# Mutating a minibinder against a DUF302 domain-containing protein

The target is a DUF302 domain-containing protein from Alphaproteobacteria.

Target sequence: MNPLFATIVATAMLGMAFTITPGRAAGDDVMTVETDAAFADVATGVENAIVNRGYAIDYHGFIGDMLKRTASDVEAGKALYKDAEFFTFCSAVVSRKVMEADIGDIAYCPYVVFVYEAEANPGTVVVGHRLLPAGGERDQVNVLLGEIVTSAAEGF

Starting binder sequence: NSSYRRMFLERTEKLLKKAIKRFKEAGLPEAVEYKRVQLAAVQAALAGEGEEAAEAEAKEKELMKRLRKFLKKRPEKLELFRRIKAQL

Backbone model:
């Protein structure tokens, strides 16, 4: 485990990682945690961690099901995910504080938490979020999202 | 990175201390044990003790797996654990 990526809350499988994917243009900064908890328990854990903080989920996307349903329409050869979902939300308190500090930070709303189990790596569930740019009130958002992700990775 | 990482670790330390207190009050020592290892790992990371932090993180992973199995067999304790988590 690399100390530079370590966050204790993210120690379920991986520390906090800034992963740069070669050849990718956007979304280079993500925080993820790997867990051997069941996918359904992790996904429920994301929902609970958002709702228990008093936030409303704006959209619950079933991207894995959508990809399976449309595979023949786009001549997809390989299944990508056994399961994949994402959750979007805003926080009236946190999001407003961020936008008051920098009016352009509306660009980072809504916040997104994703969960997947890759077909190529069964038994390993990944839960994560996109990191907002460092600085100002955005740091508090990244802390909130990290708390949600690490809570969900526990699988309770 | 370093600006939000320290903030995250400091907040996590506070939440873990609160969790330990609440799990002690609820009589759930298996959760207390798990949260104490998490706390030790966070404190080692804040102190810049990378080897100690890595050791605690490995123990944390093991205890999380044990706690998950323990609670899965005991629905009343699982519900208690979830209620306390929701209040943190």
């Amino acid at each position: 485990m690399n100390p530079l990526f370590a966050t204790i809350v993210a120690t379920a499988m991986l520390g906090m990682a800034f992963t740069i994917t070669p050849g990718r243009a956007a979304g280079d900064d993500v925080m993820t945690v790997e867990t051997d908890a069941a996918f359904a328990d992790v996904a429920t854990g994301v929902e609970n961690a958002i709702v228990n903080r008093g936030y409303a989920i704006d959209y619950h996307g079933f991207i894995g099901d959508m990809l399976k349903r449309t595979a023949s329409d786009v001549e997809a050869g390989k299944a990508l995910y056994k399961d994949a979902e994402f959750f979007t939300f805003c926080s009236a308190v946190v999001s407003r504080k961020v936008m008051e500090a920098d009016i352009g930070d509306i660009a980072y709303c809504p916040y997104v938490v994703f969960v997947y189990e890759a077909e190529a790596n069964p038994g390993t569930v990944v839960v994560g979020h996109r990191l907002l740019p460092a600085g100002g009130e955005r740091d508090q958002v990244n802390v909130l999202l990290g708390e949600i992700v690490t809570s969900a990775a526990e699988g309770f | 990175n370093s600006s939000y990482r320290r903030m995250f670790l400091e907040r996590t330390e506070k939440l873990l201390k609160k969790a330990i207190k609440r799990f002690k009050e609820a009589g759930l020592p298996e959760a207390v044990e798990y949260k104490r290892v998490q706390l030790a790992a966070v404190q080692a990371a804040l102190a810049g003790e990378g080897e100690e932090a890595a050791e605690a993180e490995a123990k944390e992973k093991e205890l999380m797996k044990r706690l998950r199995k323990f609670l899965k067999k005991r629905p009343e304790k699982l519900e208690l654990f979830r209620r306390i988590k929701a209040q943190l």

Every structure and outcome here is predicted by computer, and none comes from a binding experiment.

1. Leu78→Lys alters a residue in the binder's fourth helix that rests against target Phe156. The mutant scores level with the starting binder, which remains the working design. Lys78 only grazes Phe156, but the binder shifts so that its Met64 reaches that ring and its Gln38 hydrogen-bonds to target Glu154, perhaps offsetting the loss.

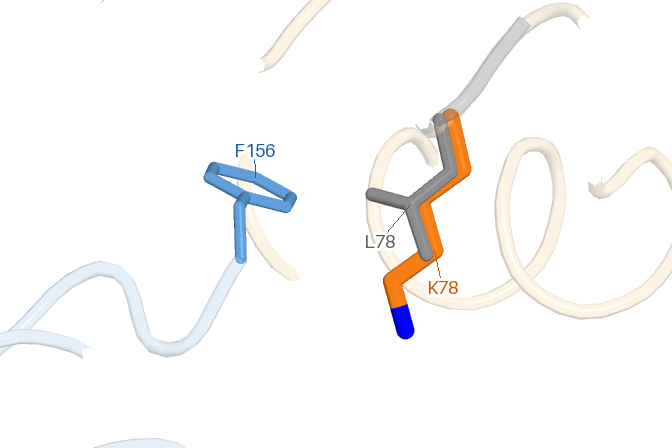
Leu78→Lys beside target Phe156, with the old side chain in gray, the new one in orange and target residues in blue. The close-ups each come from a single predicted structure, whose polar contacts are dashed; the discussion ignores those that don't recur across predictions.

2. Ser3→His + Ala41→Tyr changes a loop serine that hydrogen-bonds to target Asp139 and a second-helix alanine that brushes target Ile8. The score hardly moves, and neither mutation is kept. His3 loses the hydrogen bond while Tyr41 settles against target Phe18, so a loss and a gain may cancel.

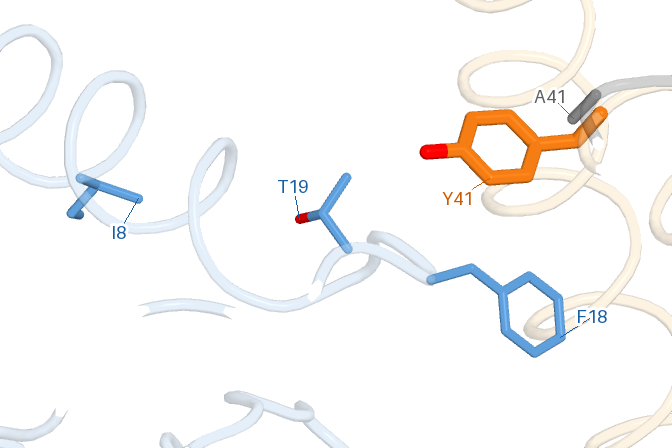
Ala41→Tyr with target Ile8, Phe18 and Thr19.

3. Lys85→Val removes a fourth-helix lysine that hydrogen-bonds to target Ser151 and forms a salt bridge with target Glu154. This scores about even with the working design and is set aside. Valine makes no lasting contact, but new links in the shifted pose may compensate: binder Tyr34, Gln38 and Lys72 engage target Phe156, Glu154 and Asp41, respectively.

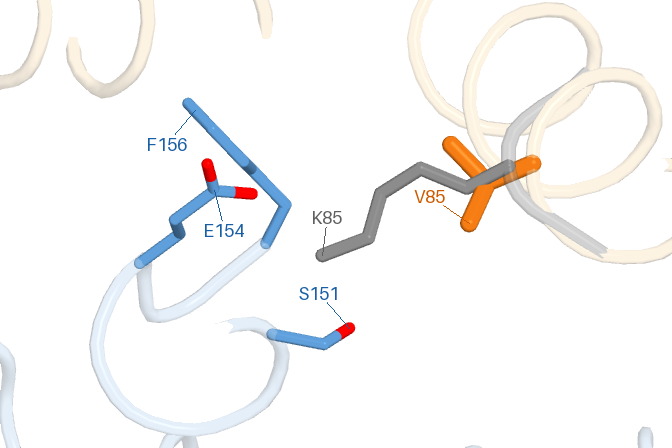
Lys85→Val with target Ser151, Glu154 and Phe156.

4. Asn1→Tyr + Ala45→Phe replaces the binder's first residue, which skims target Ala134, and a second-helix alanine with no stable contact. The score is essentially unchanged, so the working design stands. Neither ring engages the target more than the residue it replaces.

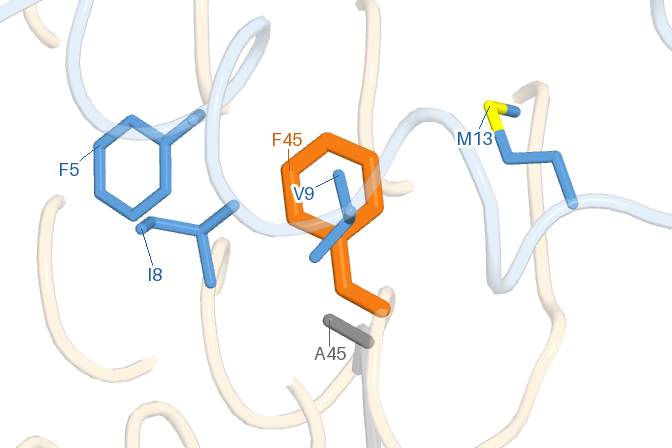
Ala45→Phe with target Phe5, Ile8, Val9 and Met13.

5. In Phe8→Asn + Gln38→Ile, the first-helix phenylalanine lies against target Thr7, Val143, Gly146 and Glu147, and the second-helix glutamine lightly touches target Glu154. The mutant scores far below the working design. It cannot be placed reliably on the target, so its contacts are unknown. Trading a broad nonpolar ring for a small amide is a plausible cause, though the two mutations are not separated.

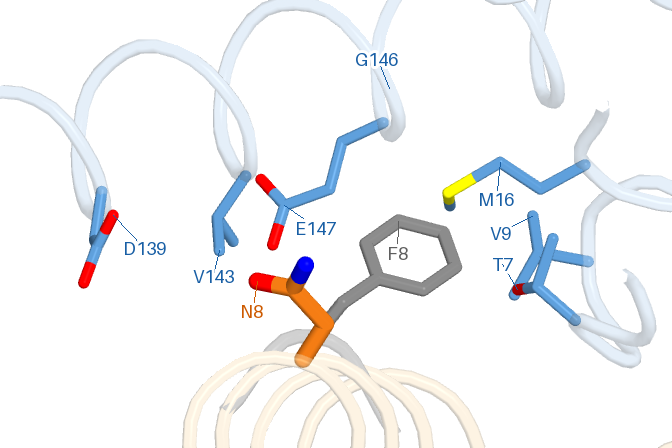
Phe8→Asn, overlaid on the working design's pose, with target Thr7, Val143, Gly146 and Glu147 among the residues drawn.

6. Lys85→His again changes the lysine that bonds to target Ser151 and Glu154. The score falls far below that of the working design, and no trustworthy pose emerges. Histidine is shorter and mostly uncharged, but valine also gives up the lysine's bonds without penalty, so their loss alone does not explain the drop.

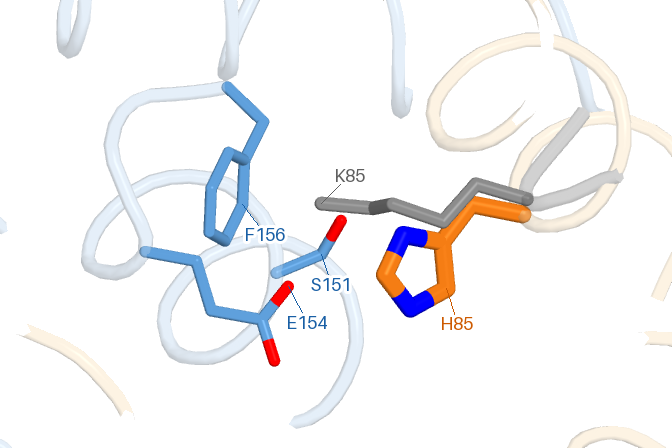
Lys85→His, overlaid on the working design's pose, with target Ser151, Glu154 and Phe156.

7. Phe8→Ile changes only the ring that covers target Thr7, Val143, Gly146 and Glu147. It scores below the working design. Ile8 keeps just a faint contact with Val143, and binder Ser3 loses its hydrogen bond to target Asp139. Glycine leaves a flat spot on a helix, which a ring probably covers better than a short, branched side chain.

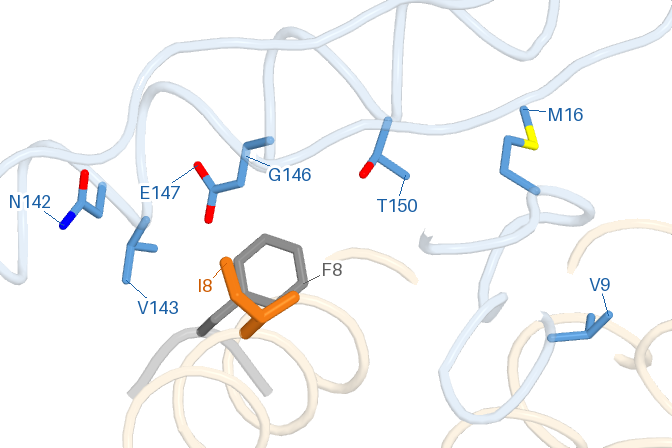
Phe8→Ile with target residues including Val143, Gly146, Glu147 and Thr150.

8. Ala53→Glu puts a charge on a third-helix position at the edge of target Ile8. The result is a near tie, and alanine stays. Glu53 merely brushes target Thr21, and new contacts elsewhere with target Ile20 and Pro22 bring no net benefit.

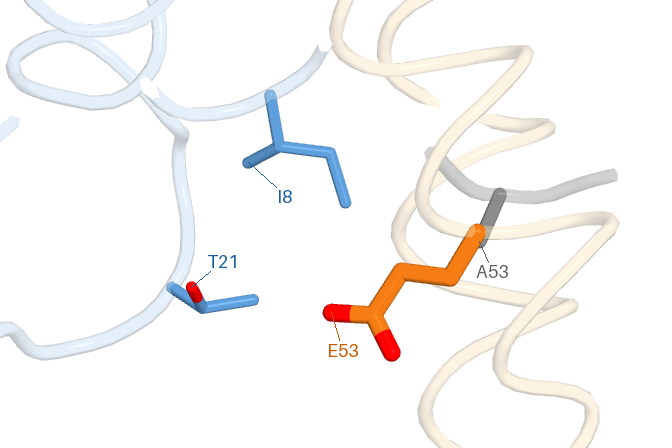
Ala53→Glu with target Ile8 and Thr21.

9. Met64→Arg replaces a third-helix residue that leans on target Glu154. Scoring above the working design, this mutant takes its place. Arg64 lies against both Glu154 and Phe156 of the target. Binder Tyr34 also reaches Phe156 as Leu78 leaves it, and binder Gln38 hydrogen-bonds to Glu154. A long, positive side chain likely suits this acidic and aromatic patch, although Arg64 shows no salt bridge.

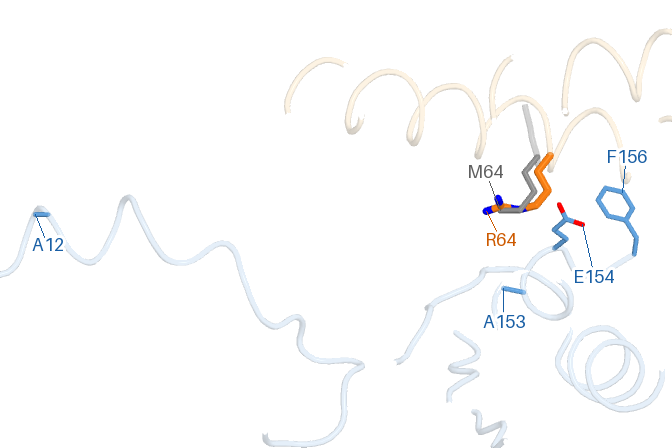
Met64→Arg with target Ala12, Ala153, Glu154 and Phe156.

10. Phe8→Met, made with Arg64 in place, exchanges the ring on target Val143, Gly146 and Glu147 for a flexible chain. The mutant comes in below the working design. Met8 holds on to Val143 and Gly146 but not Glu147, which suggests that this position needs the ring's breadth as well as its nonpolar character.

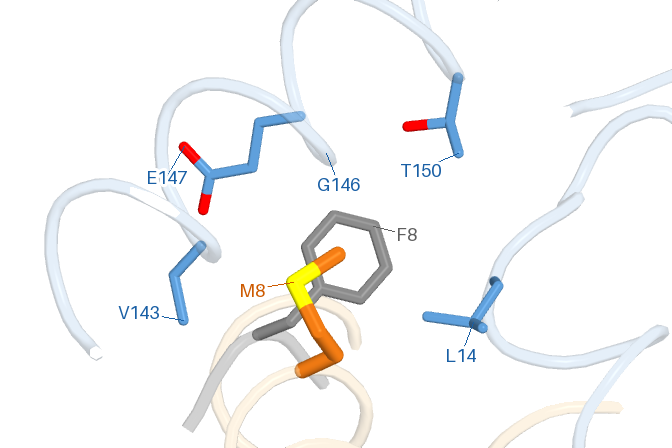
Phe8→Met with target Leu14, Val143, Gly146, Glu147 and Thr150.

11. Arg68→Pro changes a third-helix arginine with several target partners: a salt bridge to Asp36, a hydrogen bond to the Glu154 backbone, and contact with Ala37 and Phe156. It scores far below the working design. Pro68 retains only the Phe156 contact. The missing polar bonds probably matter, and proline may also distort the helix.

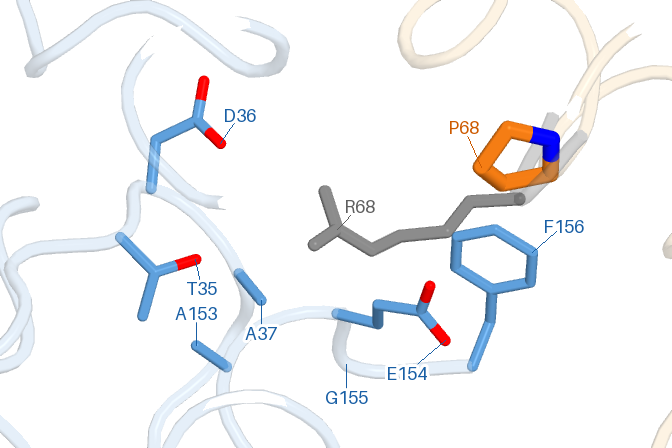
Arg68→Pro with target residues including Asp36, Ala37, Glu154 and Phe156.

12. Phe81→Val shrinks a fourth-helix residue that sits against target Phe156. The mutant scores above the working design, and Val81 is carried forward with Arg64. Valine still touches Phe156, binder Leu78 returns to it, and binder Lys85 now both rests on it and hydrogen-bonds to its backbone, while binder Arg64 and Arg82 lose their hold on it. The smaller side chain may let the target's ring seat better against the fourth helix.

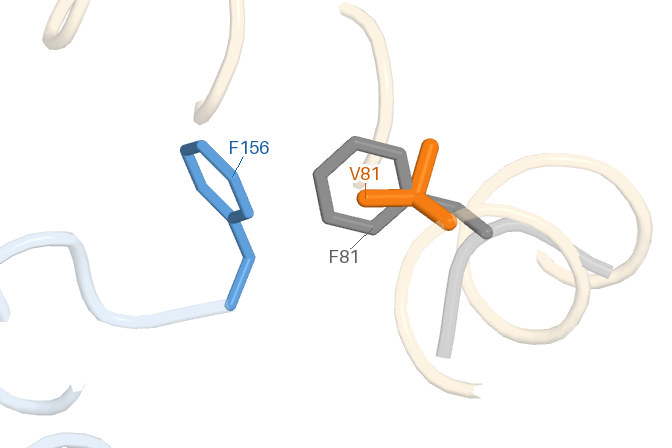
Phe81→Val with target Phe156.

13. Ser2→Pro + Leu15→Val alters a loop serine with no regular partner and a first-helix leucine lying on target Glu147. Together they score above the working design, and both are kept. Pro2 only skims target Ala134, and Val15 has no lasting contact. Nearby, binder Ser3 gains a hydrogen bond to the backbone of target Gly135, and binder Tyr4 trades target Val143 for Ala134. Proline may steady the loop, but either mutation could be responsible.

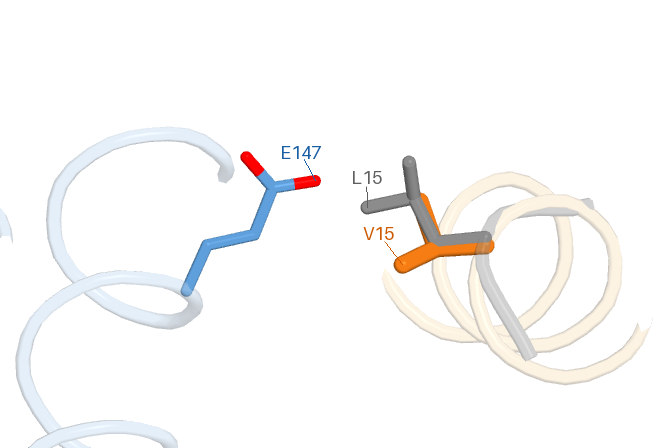
Leu15→Val with target Glu147.

14. Tyr4→Trp enlarges a first-helix ring nestled among target Leu131, Ala134, Asp139 and Asn142. It scores on a par with the working design, so tyrosine stays. Trp4 meets the same residues, while binder Ser3 loses its bond to target Gly135. The site seems to accept either ring without rewarding extra size.

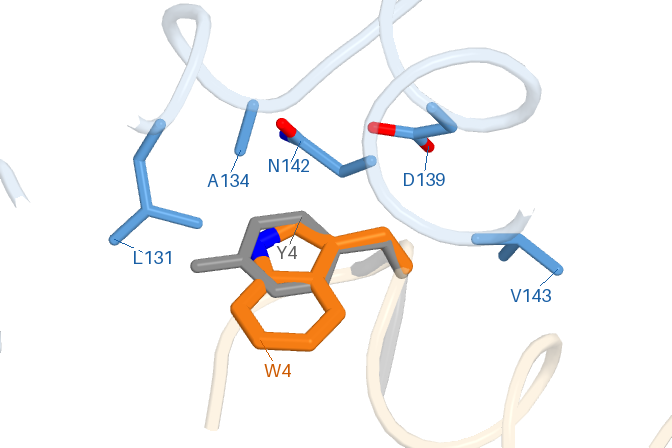
Tyr4→Trp with target Leu131, Ala134, Asp139, Asn142 and Val143.

15. Met7→Tyr + Phe8→Pro changes neighbors in the first helix, the methionine touching target Asp139 and Val143 and the phenylalanine target Val143, Gly146 and Glu147. The pair lands far below the working design. Tyr7 scarcely reaches Val143, Pro8 finds no steady partner, and binder Ser3 loses its hydrogen bonds. Losing the ring and straining the helix could explain this, though Tyr7 may contribute.

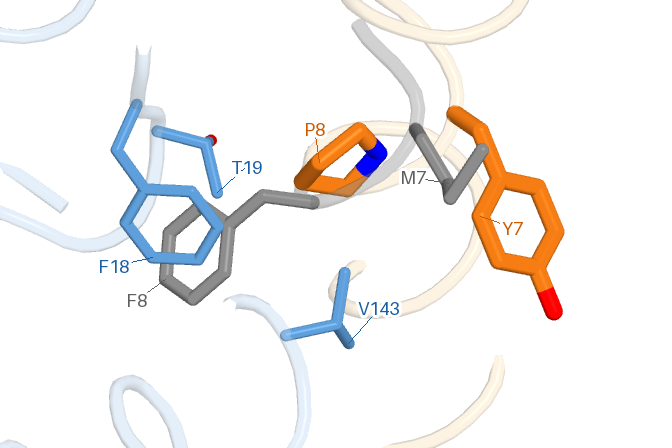
Met7→Tyr + Phe8→Pro, with the earlier binder overlaid on the new pose, beside target Phe18, Thr19 and Val143.

16. Lys85→Thr replaces a lysine that now hydrogen-bonds to the backbones of target Ser151 and Phe156, rests on Phe156 and pairs with target Glu154. This mutant scores far below the working design. Thr85 makes no stable contact, and binder Val81 parts from Phe156. Since the similarly sized valine is tolerated in the starting binder, the lysine may matter more once it helps hold Phe156.

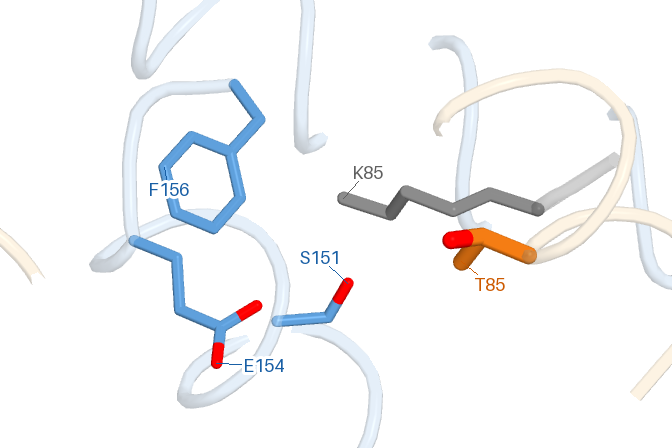
Lys85→Thr with target Ser151, Glu154 and Phe156.

The best design overall is mutant 13, which carries Ser2→Pro + Leu15→Val + Met64→Arg + Phe81→Val. It scores far above the starting binder, and its interface is predicted with confidence.

Final binder sequence: NPSYRRMFLERTEKVLKKAIKRFKEAGLPEAVEYKRVQLAAVQAALAGEGEEAAEAEAKEKELRKRLRKFLKKRPEKLELVRRIKAQL

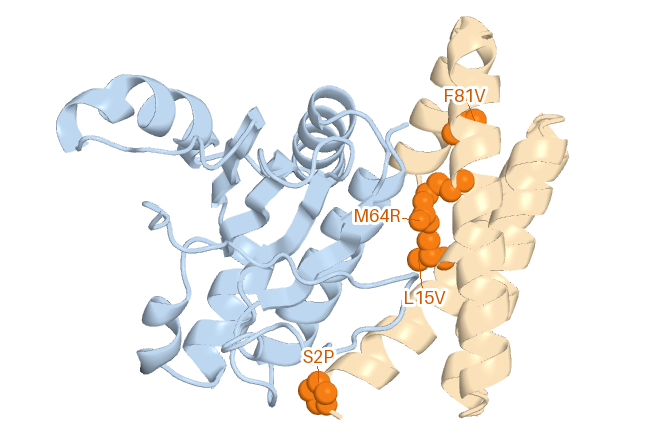
The final complex, with the target in pale blue, the binder in pale orange and the side chains that differ from the start as orange spheres.

The predictions favor a binder that holds two patches of this target. Along the target helix from Asp139 to Glu147, they prefer phenylalanine at binder position 8 over isoleucine or methionine, and accept tyrosine or tryptophan at position 4. Binder Met7 adds nonpolar contact, Arg11 pairs with target Glu147, and binder Ser3 supplies hydrogen bonds. Binder Pro2 and Val15 are favored as a pair.

Around target Asp36, Glu154 and Phe156, the predictions favor a nonpolar cradle edged with positive charge. Binder Tyr34, Leu67, Leu71, Leu78 and Val81 surround Phe156, with valine preferred to phenylalanine at 81. Binder Lys65 and Arg68 pair with Asp36, and binder Lys35 and Lys85 with Glu154, while arginine is preferred to methionine at 64. Several of these roles rest on modelled contacts alone.

The changes to avoid are removing the ring at binder position 8, putting proline at helical contact positions, and shortening Lys85 once it engages target Phe156. Extra bulk or charge at binder positions 41, 45 and 53 brings no predicted gain in the mutants tried.